# Side-chain changes in a minibinder against an actinomycete DinB superfamily protein

The starting design is a 68-residue helical minibinder that lies against its target, a DinB superfamily protein from Actinomycetes, mainly through its first helix. All structures and binding effects described here come from computation, not from measurement.

Target sequence: MTEKSTLLMFLRAQRESVLAILDGLGEEALTTAVFPSGWTPLGMVEHLGDAERHWFQEVVTGRVDSGEPASRTPAAVFAYYRAQCRRSDEIFAATPLSAPPRGRHPGPLADEITDLRGVVLHVIEETARHAGHLDVARELLDGRTGLGPR

Starting binder: MNLRFRSRQERYVFLDFVRDYDRYNRRQRRRAFEFMLEVLRDNGIRIRSIRDLDRFIEEYRRENGAGI

Co-folded model of the target and the binder:
């Protein structure tokens, strides 16, 4: 078990949590804002796709080489997210953890995210936090409670 | 308020920044000022100081419900 394989395992676990908590929701629910802040579950999936694309493609490689969503339908947005995740995995596999970014992050996190290790940790953090937001949204939308052992 | 962005990247960074603005320290807000100045100028909005940026963020959140 390498450091890279451990980091990828956690990233994939967060992505799976996002997809699993939304499984079974129809288009109406996916496009419903249940919080005053106005975000929707589908909008969050697109946002997480944008996060994958930005951090791995624009920041790590300096190039964007995958397409935008074909439309804003659930199928297109989920396909976009999955495609960005696949591209991220390719970039992650091809890049040493200590490699500095070849592109630029224009925001303040650029001072603190200085190599691939920092990038993948940040995407894990962001995806996990938003998976938690989606957990709460799911419960509010249809009362579905994630039933663990208890 | 409906802002226009030059790219999907610019939009992502803007939205992520607005959401997390309160956790940034003074140095991070100063660095963000240059990014935000450029975005807001492209939309006809002028800010001249960190205090202007703070007010813009508060107003944006109030008006837009901090939507994604």
């Amino acid at each position: 078990m390498t450091e890279k394989s451990t980091l990828l395992m956690f990233l994939r676990a967060q992505r799976e949590s996002v997809l699993a908590i939304l499984d079974g929701l129809g288009e109406e629910a996916l496009t419903t804002a249940v919080f005053p802040s106005g975000w929707t579950p589908l909008g969050m999936v697109e946002h997480l796709g944008d996060a994958e694309r930005h951090w791995f493609q624009e920041v790590v490689t300096g190039r964007v080489d995958s397409g935008e969503p074909a439309s804003r339908t659930p199928a297109a947005v989920f396909a976009y997210y999955r495609a960005q995740c696949r591209r991220s995995d390719e970039i992650f596999a091809a890049t040493p953890l200590s490699a500095p970014p070849r592109g630029r992050h224009p925001g303040p996190l650029a001072d603190e995210i200085t190599d691939l290790r920092g990038v993948v940790l940040h995407v894990i953090e962001e995806t996990a936090r938003h998976a938690g937001h989606l957990d709460v949204a799911r419960e509010l939308l249809d009362g579905r409670t994630g039933l663990g052992p208890r | 308020m409906n802002l226009r962005f030059r790219s999907r990247q610019e939009r992502y960074v803007f939205l992520d920044f607005v959401r997390d603005y309160d956790r940034y320290n003074r140095r991070q807000r100063r660095r963000a000022f240059e990014f935000m100045l450029e975005v807001l100028r492209d939309n006809g909005i002028r800010i001249r100081s960190i205090r202007d940026l703070d007010r813009f963020i508060e107003e944006y959140r109030r008006e837009n419900g901090a939507g994604i």

On binder helix 1, R8 forms salt bridges with target E46 and D50, Y12 nestles against the target's helices, and V13 and F17 meet the target's H105–P108 stretch. Helix 2 also reaches that stretch, while the C-terminal I68 rests on target W39, M44 and H47. Each round is compared with the reference, meaning the best design so far.

## Round 1: Y12Q+R19Y

With Y12Q+R19Y, predicted binding is far weaker. In the reference, Y12 hydrogen-bonds to target W55 and E126, and R19 forms a salt bridge with that same glutamate. The variant cannot be placed reliably, so losing these interactions is only a plausible cause, and neither change can be blamed alone.

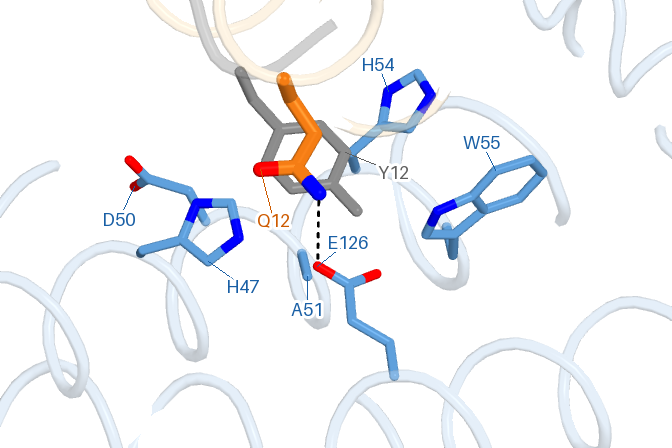
Y12Q near target H47, W55 and E126, with the old side chain gray, the new one orange and target residues blue. Throughout, dashed lines are the polar contacts of just the one model drawn; the text goes by what most predictions agree on, which may be fewer bonds.

## Round 2: R8Y+D16S

R8Y+D16S is expected to reduce affinity, so the start remains the reference. The tyrosine lies against target D50, R53, H54 and V64 but cannot replace arginine's salt bridges. S16 removes a negative charge near target E126, yet finds no lasting partner. The lost ion pairs may outweigh that relief.

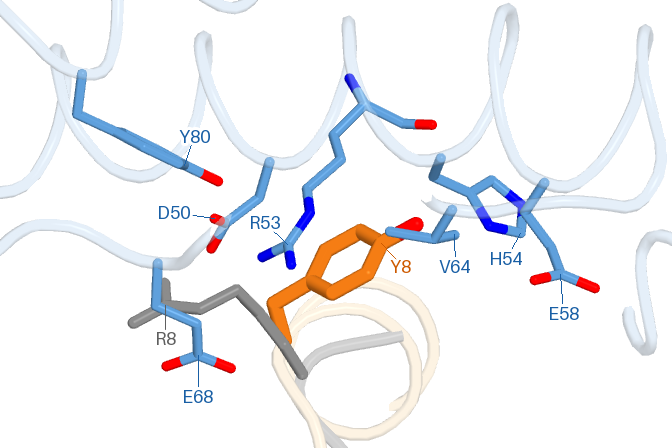
R8Y beside target D50, R53, H54 and V64.

## Round 3: D16E

Predicted affinity rises sharply with D16E, which is carried forward. D16 sits close to the like charge of target E126, whereas E16 hydrogen-bonds to target H105 and touches L109. The extra methylene probably lets the carboxylate reach a better environment. The gain comes even though binder R19 loses its salt bridge to target E126.

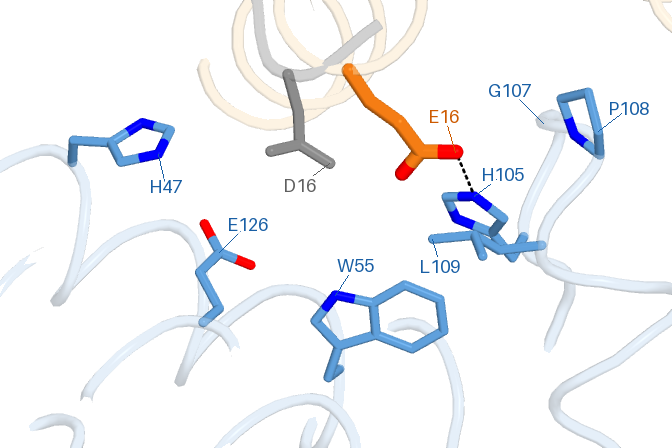
D16E among target H105, L109 and E126.

## Round 4: Y24F+R31K

Y24F+R31K is predicted to impair binding and is dropped. Either ring at position 24 contacts target P108. K31 pairs with target D111 but lacks arginine's hydrogen bonds to the backbone of target P106 and G107. That loss may matter, as may the missing tyrosine hydroxyl or binder E16 now lying near target E126.

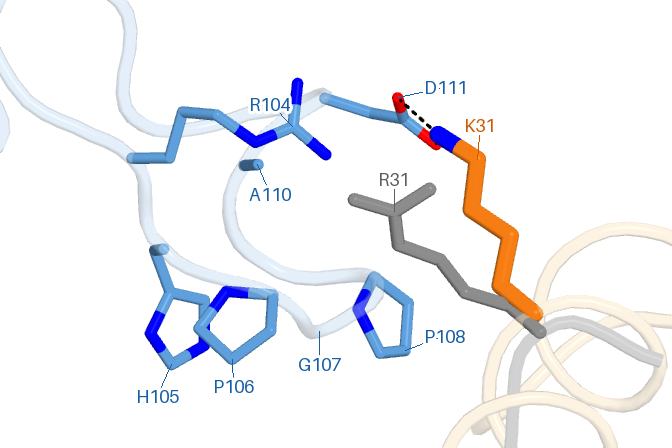
R31K alongside target P106, G107, P108 and D111.

## Round 5: E16N+R31L

Predicted affinity falls steeply for E16N+R31L, and no dependable bound structure emerges. Asparagine may be too short to reach target H105 and L109 as E16 does, and leucine's side chain cannot make R31's hydrogen bonds to the target backbone. The two effects cannot be separated here.

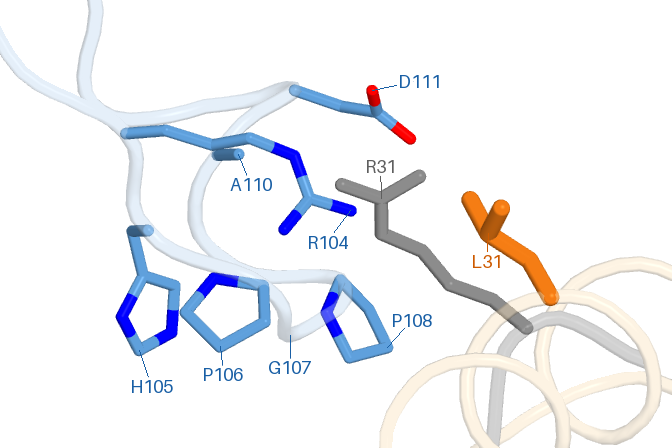
R31L, with the variant overlaid on the earlier design's pose, near target P106, G107 and P108.

## Round 6: F17I+I68P

F17I+I68P is expected to enhance affinity, and both changes join the reference. I17 keeps phenylalanine's contact with target P108. At the C-terminus, I68 only grazes target W39 and R129 in the outgoing reference, while P68 settles onto W39 and M44. A rigid proline may seat the tail better, although neither change is tested alone. Binder R19 and Q28 also regain their bonds to target E126 and E112, respectively.

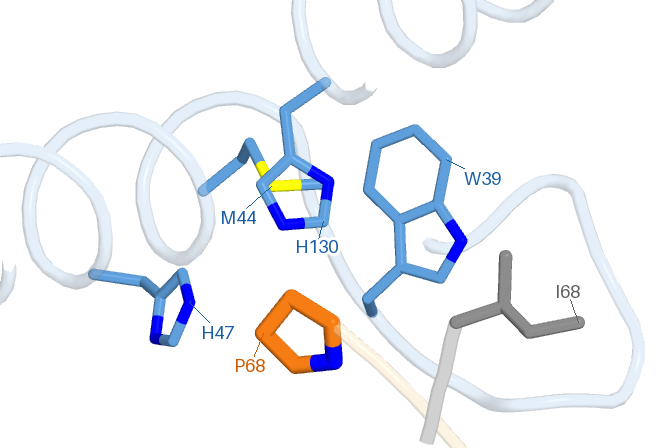
I68P, with the old binder overlaid on the new pose, near target W39 and M44.

## Round 7: V13E+Y24I

For V13E+Y24I, predicted affinity is much lower. In the reference, V13 touches target H105 and P106, and Y24 leans on target P108. The variant's placement is too uncertain to interpret, but partly burying a charge where valine sits could be costly, as could removing the aromatic ring.

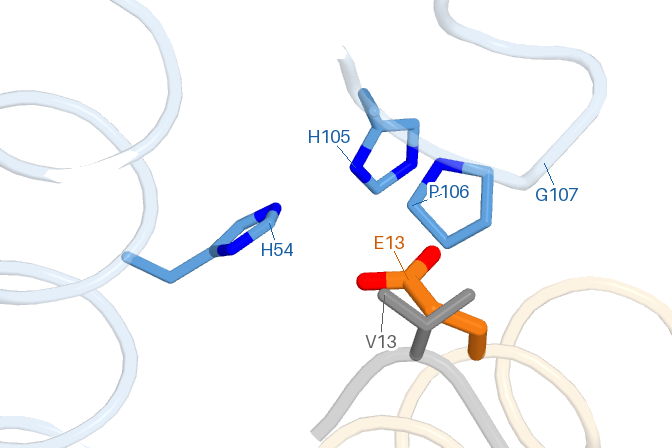
V13E next to target H54, H105 and P106.

## Round 8: Q9S+G67P

Predicted binding is stronger with Q9S+G67P, and this variant becomes the reference. Serine preserves glutamine's hydrogen bond to target H54 while giving up contact with E58 and P106. P67 just brushes target W39, where glycine has no stable partner. The contacts do not clearly explain the gain; a stiffer tail is one possibility.

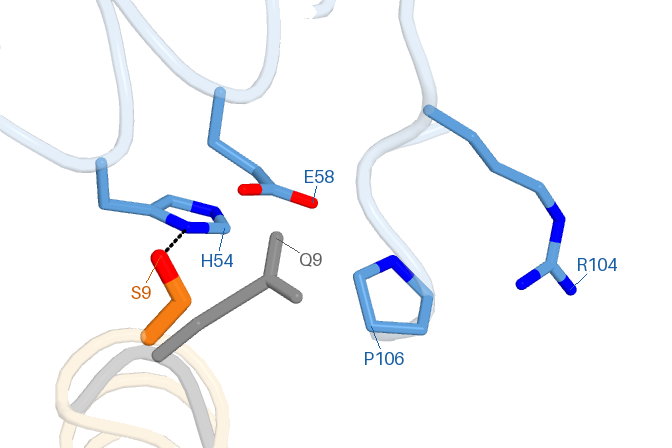
Q9S beside target H54, E58 and P106.

## Round 9: R27Y

R27Y leaves predicted affinity about the same and is not kept. Arginine's salt bridge to target D111 disappears, and tyrosine makes no persistent contact in return. That ion pair seems dispensable, perhaps because binder R31 also pairs with D111 in the reference.

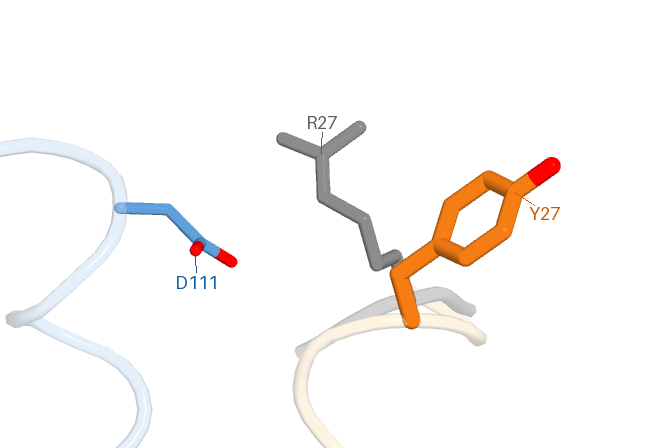
R27Y near target D111.

## Round 10: Y12Q+P68I

Y12Q+P68I is predicted to impair binding. Q12 hydrogen-bonds to target H47 and still touches D50 and A51, but loses tyrosine's contacts with H54, W55 and E126. I68 covers the same hydrophobic patch as proline. The missing ring and hydroxyl are the likelier cause, consistent with round 1, though neither round isolates Y12Q.

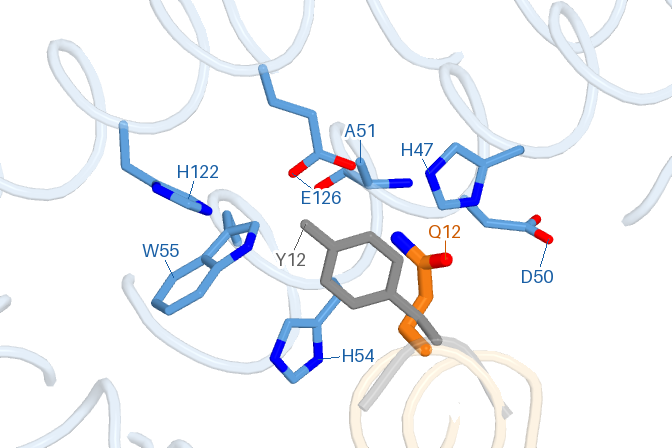
Y12Q surrounded by target H47, D50, A51, H54, W55 and E126.

## Round 11: S9G

Predicted binding is essentially unchanged by S9G, so serine stays. Glycine gives up the hydrogen bond to target H54, while binder V13 comes into contact with that histidine. The bond apparently contributes little, or the new packing makes up for it.

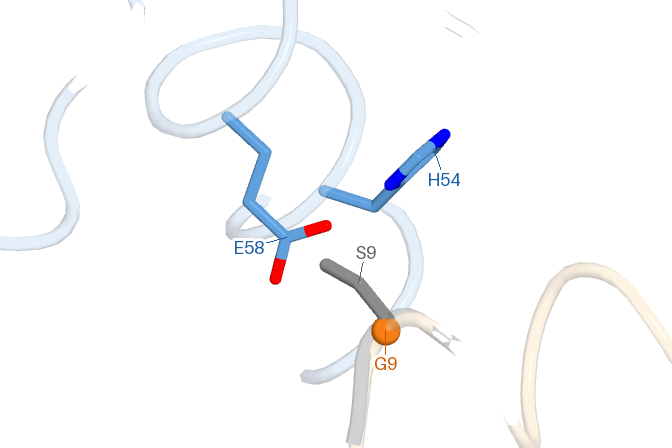
S9G next to target H54 and E58.

## Round 12: R8S+R31I

With R8S+R31I, predicted affinity holds roughly level, and the reference stands. S8 trades the salt bridges for hydrogen bonds with target R53 and E68, while binder R11 picks up target E46, possibly compensating. I31 stays against target G107 and P108 without pairing with D111. Neither arginine looks essential here, so the setbacks in rounds 2 and 4 probably involve more than losing an arginine.

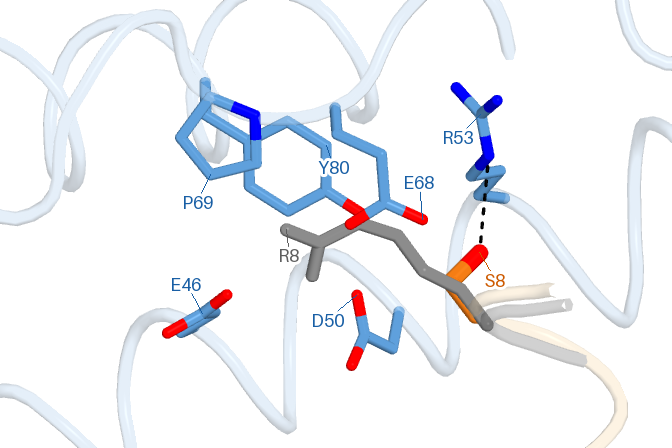
R8S among target E46, D50, R53 and E68.

## Round 13: R8H+V13K

R8H+V13K is expected to reduce affinity greatly. H8 replaces arginine's salt bridges with hydrogen bonds to target D50 and Y80. K13 pairs with target E58 but leaves H105, and binder E16 slips off target L109. Since R8 can be replaced in round 12, suspicion falls on the long, charged residue at position 13, though this remains an inference.

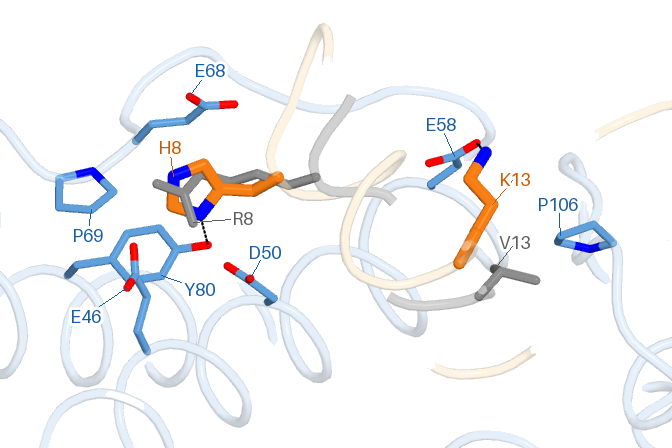
R8H+V13K with target D50, E58, Y80 and P106.

## Round 14: P68L

P68L makes little difference to predicted binding, and proline is retained. Leucine keeps the contacts with target W39 and H133 and exchanges target M44 for target F35. This patch appears to accept more than one nonpolar shape.

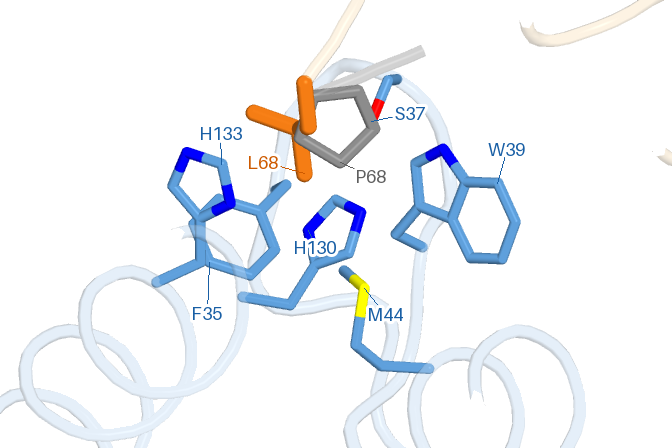
P68L against target F35, W39, M44 and H133.

## Round 15: R55D

Predicted affinity barely moves with R55D, which is not adopted. Neither residue at this helix 3 position engages the target steadily, which probably explains why reversing the charge is tolerated.

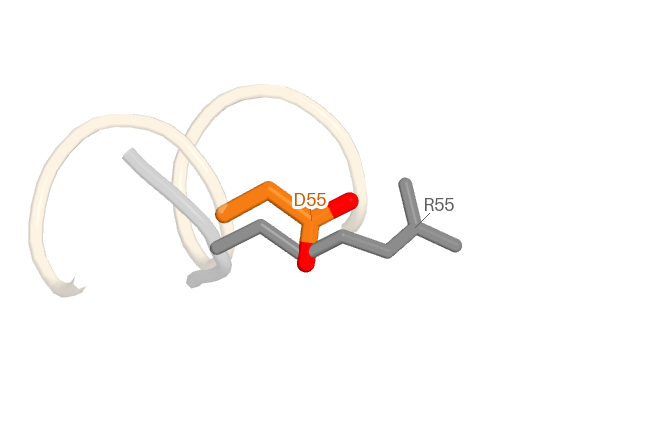
R55D, with no target residue close enough to draw.

## Round 16: R46D

R46D gives about the same predicted affinity, leaving the reference in place. This binder loop position has no lasting target contact before or after. Binder R19 loses its salt bridge to target E126, again suggesting that this pair is optional.

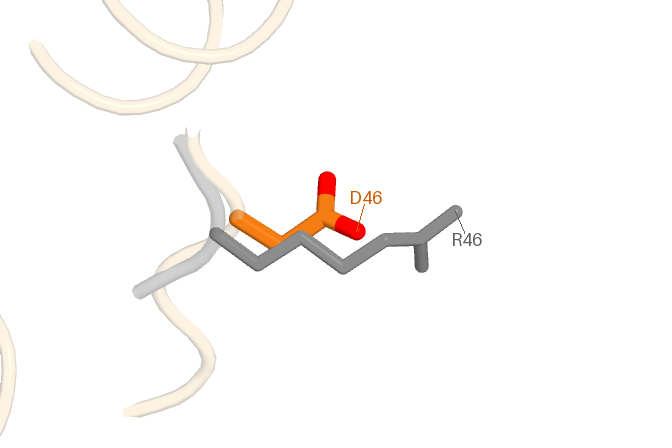
R46D, with no target residue within drawing range.

## The best design

The best design overall carries Q9S+D16E+F17I+G67P+I68P. Its predicted binding is far stronger than the starting design's, and its interface is modelled with confidence.

Final binder: MNLRFRSRSERYVFLEIVRDYDRYNRRQRRRAFEFMLEVLRDNGIRIRSIRDLDRFIEEYRRENGAPP

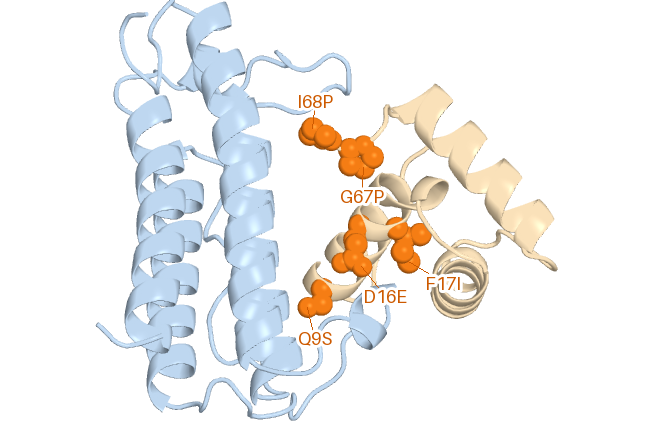
The whole final complex, with the target pale blue, the binder pale orange and side chains that differ from the start as orange spheres.

## What this target wants from a binder

The predictions favor an interface built around binder helix 1. The clearest preference is glutamate over aspartate at position 16, where it reaches target H105 and L109. Paired changes also point to tyrosine at 12, bonding to target W55 and E126, and a compact nonpolar residue such as valine at 13, against target H105 and P106.

Around that core, the favored design sets I17 and Y24 against target P108, has a small residue at 9, and ends in a proline-containing tail whose last residue, proline or leucine, covers target W39. Binder positions 27, 46 and 55 tolerate the changes tried, while the results at 8 and 31 vary with the replacement and its accompanying change.

The predictions argue against either charge at 13, a shorter side chain at 16, and giving up the ring at 12. An added salt bridge is no guarantee of higher predicted affinity, since the lysines at 13 and 31 each form one in a variant that fares worse.